Nanobody designs against a DZANK-type domain-containing protein from Paenibacillus

Target sequence: MSDKKKEKLVCVRCGFVTDDSDNYCIDCGAPLKNKCTKKASPLHGGCSKLNKPEAKYCAACGEKTTFHVWGLL

Starting nanobody, numbered sequentially along the chain: QVQLQESGGGLVQAGGSLRLSCAASGRTDSINNYGWFRQAPGKEREFVAAIAWSSGNAYDADSVKGRFAISRDNAKNTVYLQMNSLKPEDTAVYYCAAQSRPATTLRESDYDYWGQGTQVTVSS

In silico complex, binder last:
């Protein structure tokens, strides 16, 4: 049993440290999580897999990752 | 490619102060973040403090907040850890570490380069 603390996130662009509940860096505006960018459509479900920070393409579906699209890689 | 050399460790009485230095050399232009970790005998290595190189954003672990301060000297490619109000439980080998690849956490697995460590011993 334990009350596990939230893990801190680090902005890959400016290094600002914040809580893991944020989606964007409040210091520089960059995304904090490297999610897949595949959007849902009437014919296919989307993908929101959280990928490794260094991933250029999603491990689940092959679409570009958020960090790739933002030029952070 | 990147070498980290710690210095400044030693023996100090409880309540005392030490300043650790970490000199970085090699291809340091890719380093985003430097950190200090420590490992006491029989324990897991734990995060102490980190500083983002370009912005100067610094973050200290709760266990040392208010007592330790990380800082940098850009011209010397050197990172410092000022340790004040030292306690016997601060006794550990202190390691300098650096992140050169995209990383979103301060876990030790996200640090690519490590120094050899410097011993800090705080006597009661």
């Amino acid at each position: 049993m334990s009350d596990k603390k939230k893990e801190k996130l680090v902005c890959v662009r400016c290094g600002f440290v914040t809580d893991d509940s944020d989606n964007y860096c409040i210091d520089c505006g960059a995304p904090l999580k490297n999610k897949c960018t595949k959007k849902a459509s009437p014919l296919h479900g989307g993908c929101s897999k959280l990928n490794k920070p260094e991933a250029k393409y999603c491990a689940a579906c092959g679409e570009k990752t958020t960090f790739h699209v933002w030029g952070l890689l | 490619q990147v070498q980290l050399q710690e210095s400044g460790g030693g023996l100090v009485q409880a309540g005392g102060s030490l300043r650790l230095s970490c000199a970085a050399s090699g291809r340091t232009d890719s380093i985003n973040n430097y950190g200090w970790f420590r490992q006491a005998p029989g324990k897991e290595r734990e995060f102490v403090a980190a500083i983002a190189w370009s912005s100067g954003n610094a973050y200290d672990a709760d266990s040392v907040k208010g007592r330790f301060a990380i800082s940098r000297d850009n011209a010397k490619n050197t990172v410092y850890l000022q340790m004040n109000s030292l306690k016997p439980e601060d006794t550990a080998v202190y390691y300098c570490a650096a992140q050169s690849r995209p990383a979103t956490t301060l876990r030790e697995s996200d640090y690519d380069y490590w120094g050899q460590g410097t011993q800090v011993t705080v006597s009661s």

All structures and effects described here are computed predictions, and none has been measured.

Design 1. Q: How does N33Q/S54R, in CDR1 and CDR2, compare with the starting nanobody? A: It ranks higher and becomes the parent sequence. N33 only grazes target V10, while the longer Q33 also brushes target G15. Neither S54 nor R54 holds a steady contact with the target. These small differences do little to explain the gain, and neither change can be credited alone.

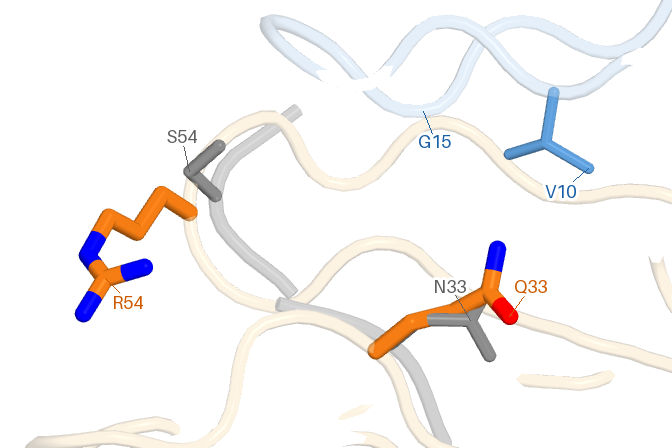
N33Q/S54R near target V10 and G15, with old side chains in gray, new ones in orange and target residues in blue. Only one of the repeated predictions is pictured each time, with dashes for its possible hydrogen bonds; only those that persist from model to model count as bonds in the text.

Design 2. Q: What does T104E do in CDR3? A: It brings a large predicted loss and is discarded. T104 makes a backbone-to-backbone hydrogen bond with V10, in a target strand, and rests against target P53 and F67. With glutamate, the complex cannot be placed reliably. A negative charge is probably costly beside these nonpolar side chains.

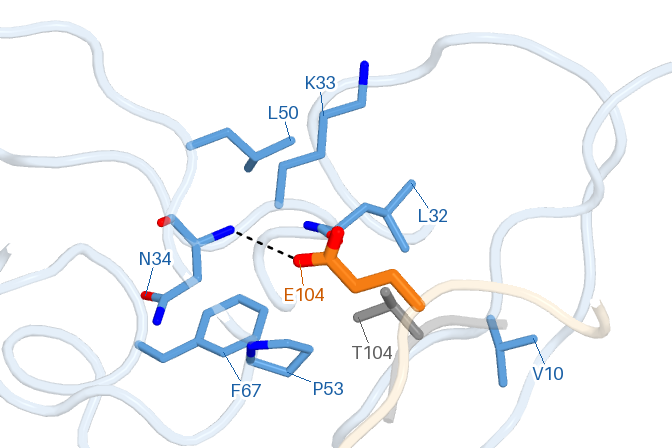
T104E with target V10, L50, P53 and F67.

Design 3. Q: How does T105F, one step further along CDR3, fare? A: It scores below the parent sequence and is dropped. T105 lies lightly against target E7, K8 and V10, whereas phenylalanine presses on E7 and L9. The closer contact does not help, perhaps because a nonpolar ring offers little to the charged E7.

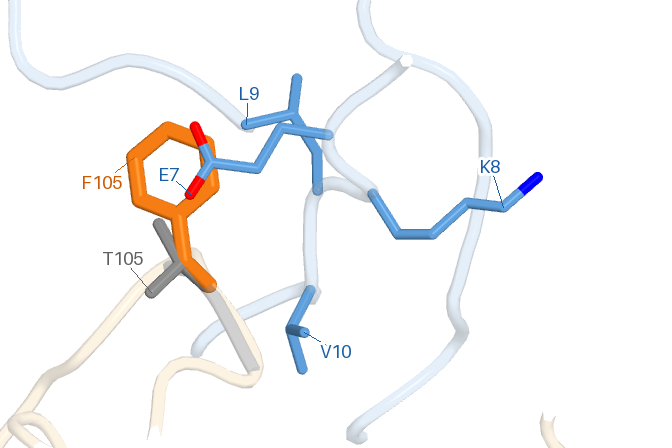
T105F with target E7, K8, L9 and V10.

Design 4. Q: What follows from T104A/T105R in CDR3? A: The pair ranks lower and is not kept. A104 retains the backbone bond to target V10 but loses threonine's contact with P53 and F67. R105 lies against target E7 and L9, forms salt bridges with E7 and D20, and hydrogen bonds to the K8 backbone. The lost packing may outweigh these additions, though the two effects cannot be separated.

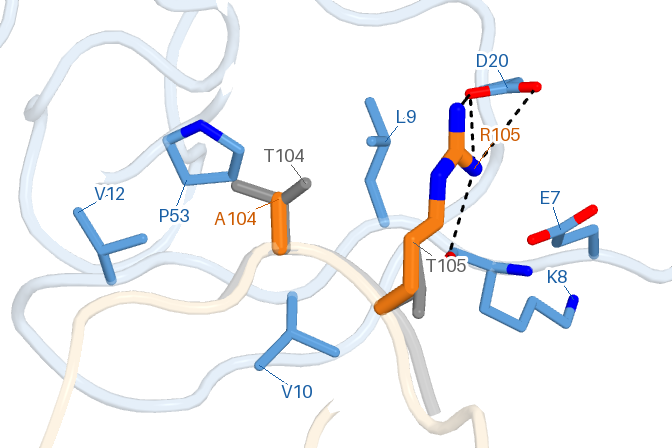
T104A/T105R with target E7, K8, L9, V10, D20 and P53.

Design 5. Q: Where does P102A/T105N, also in CDR3, rank? A: Far below the parent sequence, which stays in place. P102 normally sits against target P53, E54 and L73, while T105 makes only glancing contact. The variant has no dependable predicted pose. Removing proline could cost both nonpolar surface and loop rigidity, but this pair alone cannot assign the blame.

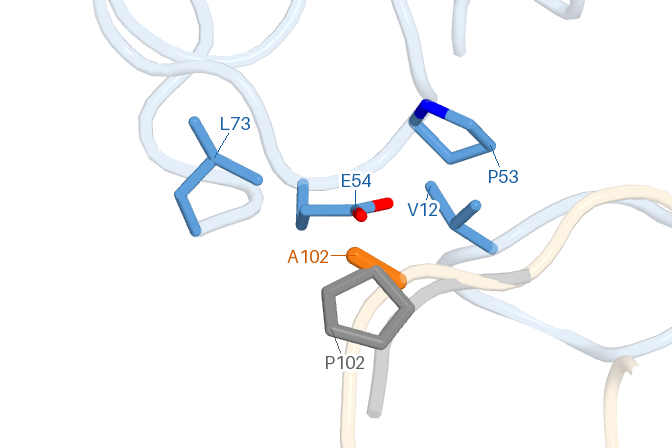
P102A with target V12, P53, E54 and L73.

Design 6. Q: What is the effect of S55G in CDR2? A: It scores about level with the parent sequence, so serine stays. S55 touches target C14 and hydrogen bonds to its backbone, and glycine bonds to that backbone through its own. Binder N57 trades its backbone partner from target C14 to V17, N32 gains a bond to the target V12 backbone, and Q33 settles against target V10. The serine side chain appears dispensable.

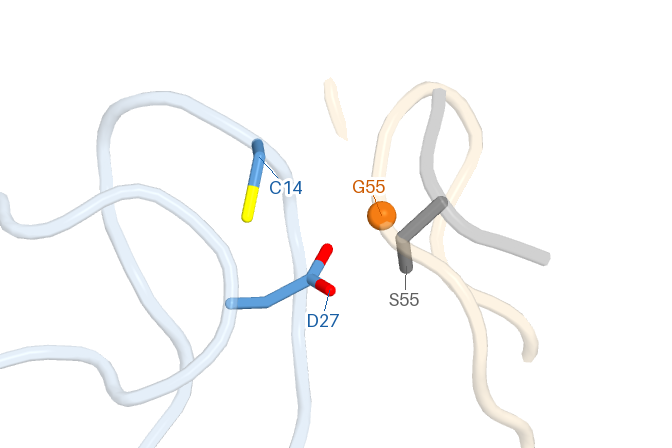
S55G with target C14 and D27, the old binder laid onto the new pose.

Design 7. Q: How does T104W compare with the parent sequence? A: It is predicted to weaken binding and is set aside. Tryptophan preserves the backbone bond to target V10 and the contacts with P53 and F67, and extends to target K33, N34 and L50. Binder P102, however, loses touch with target E54. The bulky double ring may fit awkwardly, but the contacts give no clear cause.

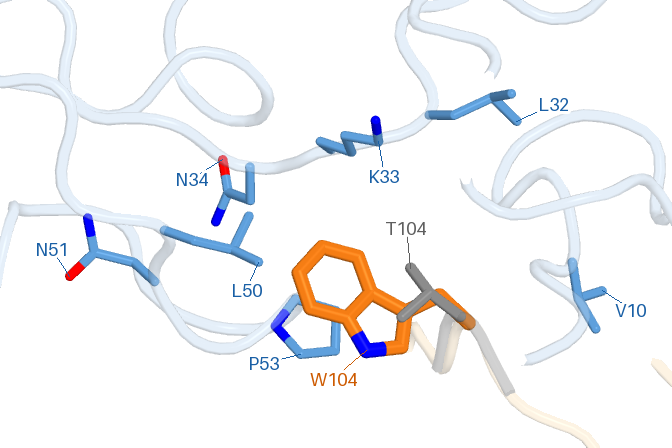
T104W with target V10, K33, N34, L50 and P53.

Design 8. Q: What happens with A52T/R107Y, in CDR2 and CDR3? A: The predicted loss is large, and neither change is kept. A52 fits against target G15, and R107 forms a salt bridge with target E7. No reliable pose emerges for the variant. Threonine may crowd the close approach to glycine, and tyrosine cannot supply the positive charge, so either could be responsible.

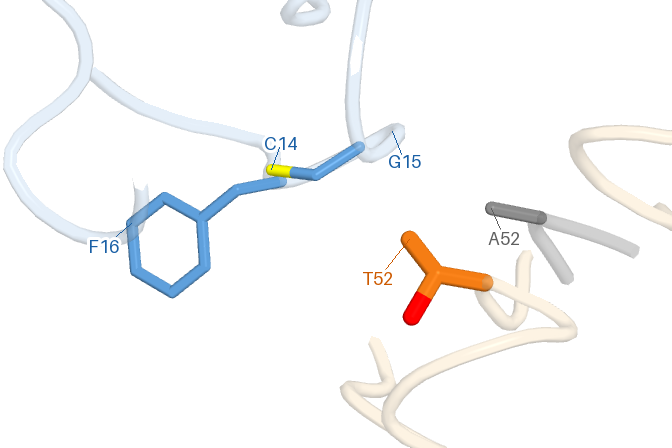
A52T with target C14, G15 and F16.

Design 9. Q: How does T105N fare on its own? A: It ranks lower, so threonine remains. Asparagine replaces light contact with target E7, K8 and V10 with a hydrogen bond to E7, which leaves the loss unexplained. The drop is smaller than in design 5, suggesting that P102A adds to the damage there.

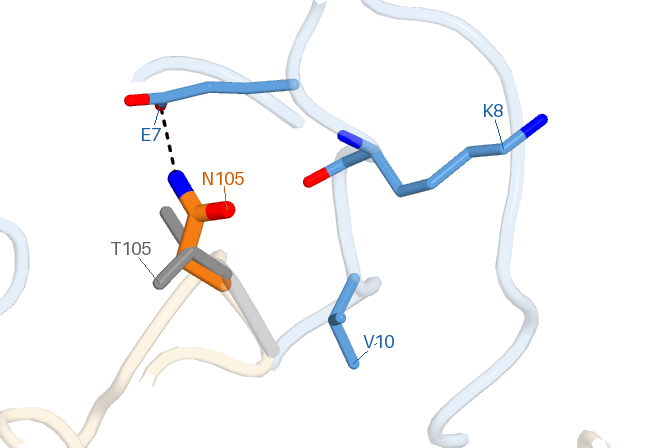
T105N with target E7, K8 and V10.

Design 10. Q: What does N32E/P102I, in CDR1 and CDR3, do? A: It scores below the parent sequence and is dropped. Neither N32 nor E32 engages the target steadily. I102 keeps proline's contacts with target P53 and L73 and exchanges E54 for V12. With that nonpolar packing intact, the cost may lie in a more flexible CDR3 or in the added charge at binder position 32.

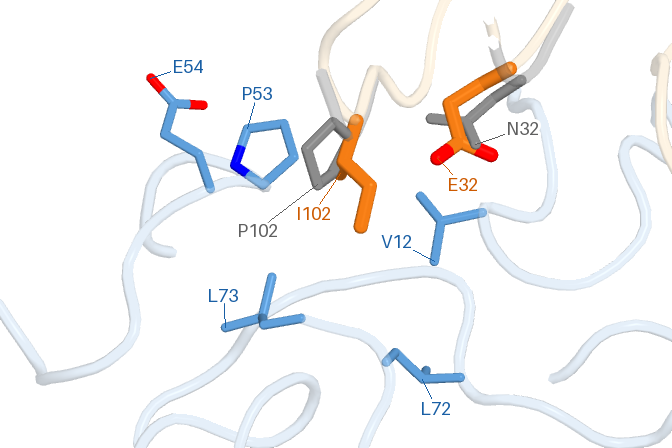
N32E/P102I with target V12, P53, E54 and L73.

Design 11. Q: What is the outcome of T104S? A: A predicted loss, leaving the parent sequence unchanged. Serine keeps the backbone bond to target V10 and still touches P53, but no longer reaches F67. Binder S55 also stops resting against target C14. Since serine is threonine without a methyl group, that small piece of nonpolar surface probably matters.

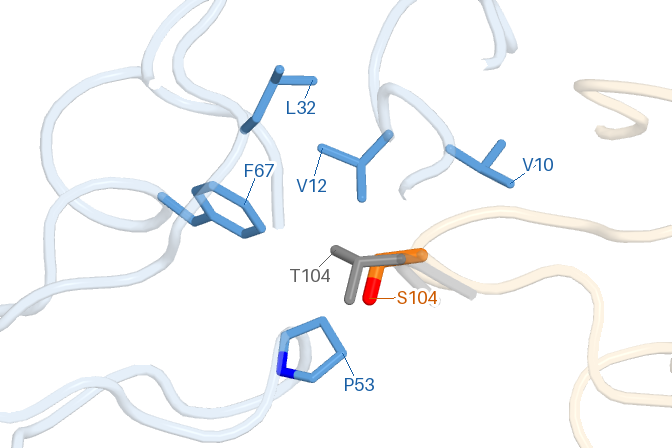
T104S with target V10, P53 and F67.

Design 12. Q: How does N57Q/Y59W in CDR2 compare? A: It ranks lower and is not carried forward. Q57 still lies against target F16, but gives up asparagine's hydrogen bonds to the C14 backbone and D27 for contact with V17 and a bond to its backbone. W59 covers target K8 and V17 as tyrosine does. Binder S55 loses its hold on target C14, while N32 and Q33 gain bonds to the target backbone at V12 and G15, respectively. Which shift causes the loss is unclear.

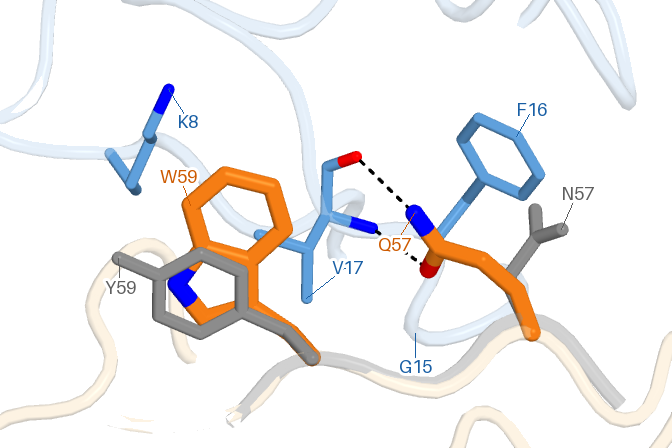
N57Q/Y59W with target K8, G15, F16 and V17, the old binder laid onto the new pose.

Design 13. Q: Where does Y59H/T104S, in CDR2 and CDR3, rank? A: It ranks far lower and is discarded. The parent sequence uses Y59 against target K8 and V17, and T104 against V10, P53 and F67. The variant cannot be positioned with confidence. T104S alone costs less, so the smaller, more polar histidine probably deepens the loss by covering K8 and V17 less well.

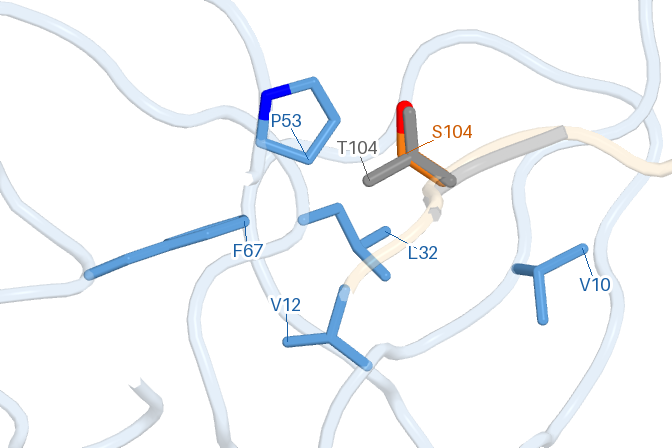
T104S with target V10, P53 and F67.

Design 14. Q: What does Q99R do near the start of CDR3? A: It is predicted to strengthen binding and joins the parent sequence. Q99 has no lasting target contact, but the longer arginine reaches target V10. Binder N32 now touches target C14 and hydrogen bonds to the V12 and R13 backbone, while S55 and N57 let go of C14. No new salt bridge appears, so the gain may reflect arginine's reach and this shift toward CDR1.

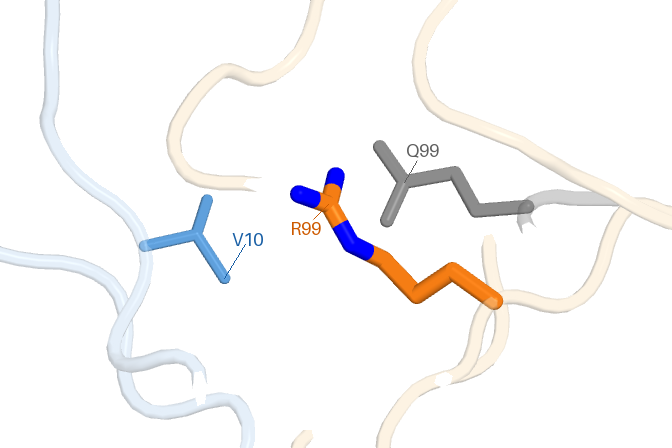
Q99R with target V10.

Design 15. Q: How does R99K/L106W in CDR3 fare? A: It scores far below the parent sequence, and both changes are dropped. R99 rests on target V10, and L106 nestles among target K8, V10 and V17. The variant yields no trustworthy pose. Tryptophan may be too large for leucine's place, though a contribution from the shorter lysine cannot be excluded.

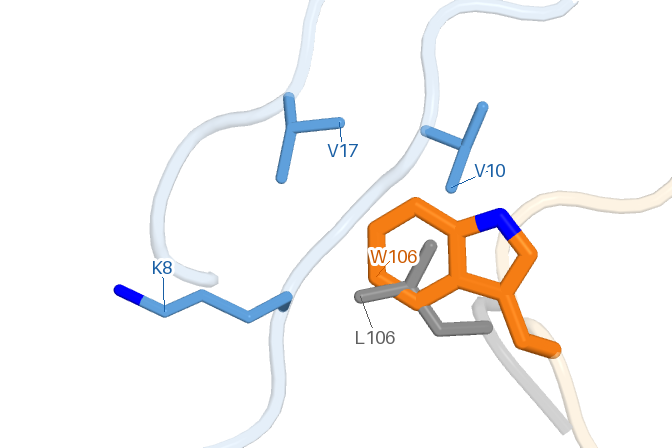
L106W with target K8, V10 and V17.

Design 16. Q: What is the effect of T104Y? A: It brings a predicted gain and is carried forward. Tyrosine keeps the backbone bond to target V10 and the contacts with P53 and F67. It also reaches target L9, L50 and K52, and hydrogen bonds to the backbone of N34 and N51. Binder Q33 gains contact with target G15, and P102 with V12. A ring tipped with a hydroxyl seems to suit this nonpolar patch with its polar rim. Tryptophan lacks that hydroxyl, although its trial predates R99.

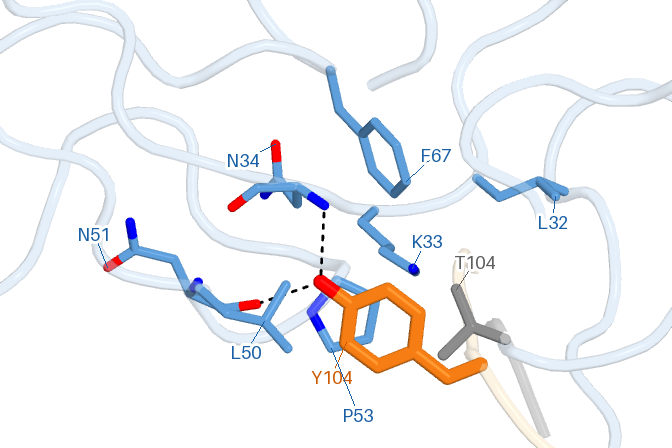
T104Y with target N34, L50, N51, P53 and F67.

Design 17. Q: What follows from N32K/T105N, in CDR1 and CDR3? A: The pair ranks higher and enters the parent sequence. K32 only skims target V12 through G15, giving up asparagine's bond to the V12 backbone and its closer contact with R13 and C14. N105 lies against target E7 and bonds to the K8 backbone, where threonine only brushes K8 and V10. Binder Y104 gains packing with target N34, and Q33 loses packing with target G15. T105N alone ranks lower in design 9, so the gain may depend on K32 or on the newer R99 and Y104.

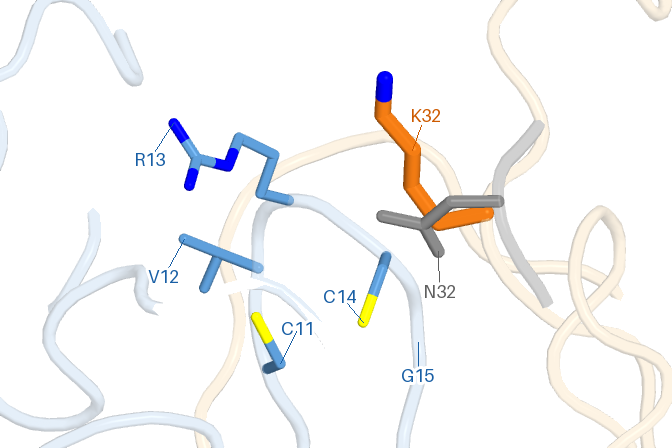
N32K with target V12, R13, C14 and G15.

Design 18. Q: How does L106I in CDR3 compare? A: It is predicted to weaken binding, so leucine stays. Isoleucine still meets target K8 and V17 but misses V10. Neighbouring N105 loses its contact with target E7 and its bond to K8, although Y104 picks up target L9. The two side chains are the same size, so branching closer to the backbone probably spoils the fit.

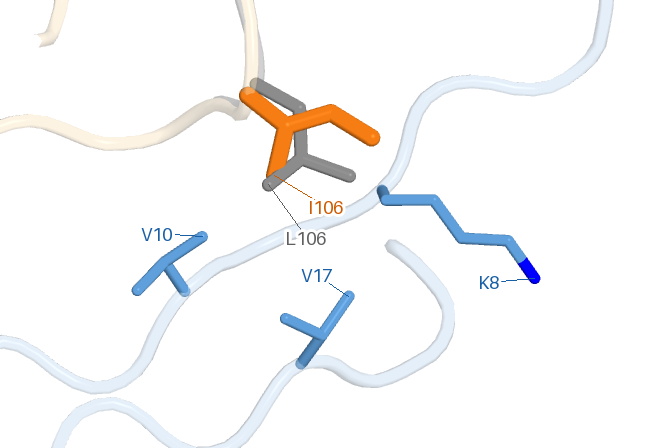
L106I with target K8, V10 and V17.

Design 17 is the best overall. It carries N32K/N33Q/S54R/Q99R/T104Y/T105N, ranks far above the starting nanobody and has a confidently predicted interface.

Final sequence: QVQLQESGGGLVQAGGSLRLSCAASGRTDSIKQYGWFRQAPGKEREFVAAIAWRSGNAYDADSVKGRFAISRDNAKNTVYLQMNSLKPEDTAVYYCAARSRPAYNLRESDYDYWGQGTQVTVSS

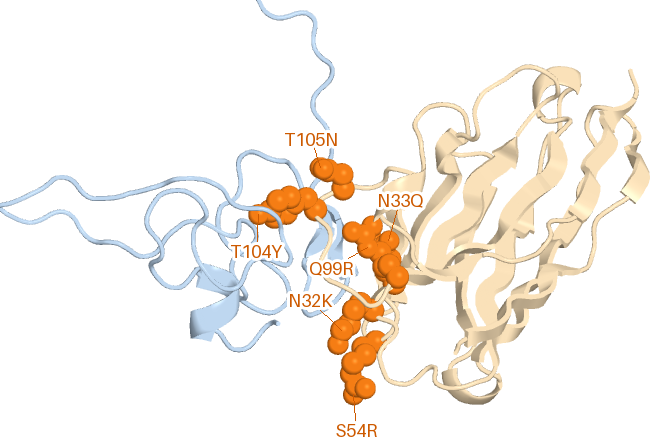
The final complex, with the target in pale blue, the binder in pale orange and side chains that differ from the start as orange spheres.

The predictions favor a binder whose CDR3 gathers around target V10. Binder position 104 bonds to that residue's backbone and does best as tyrosine, which covers target L50, P53 and F67 and hydrogen bonds to the loops nearby. Leucine at 106 fits among target K8, V10 and V17, arginine at 99 adds contact with V10, and proline at 102 meets target V12, P53 and L73. Toward target E7, the favored design keeps the R107 salt bridge and places asparagine at 105, a choice supported only in the final combination.

Outside CDR3, it sets a small A52 against target G15, bonds Q33 to the G15 backbone, and lays N57 on target F16 and Y59 across K8 and V17. The support for these residues comes from paired changes, and binder position 55 tolerates glycine.

The predictions disfavor glutamate, serine or tryptophan at 104, phenylalanine at 105 and isoleucine at 106. Replacing A52, Y59, P102 or R107 also looks risky, though each is changed only alongside another residue. Shape and well-placed polar groups appear to matter more to this target than added bulk.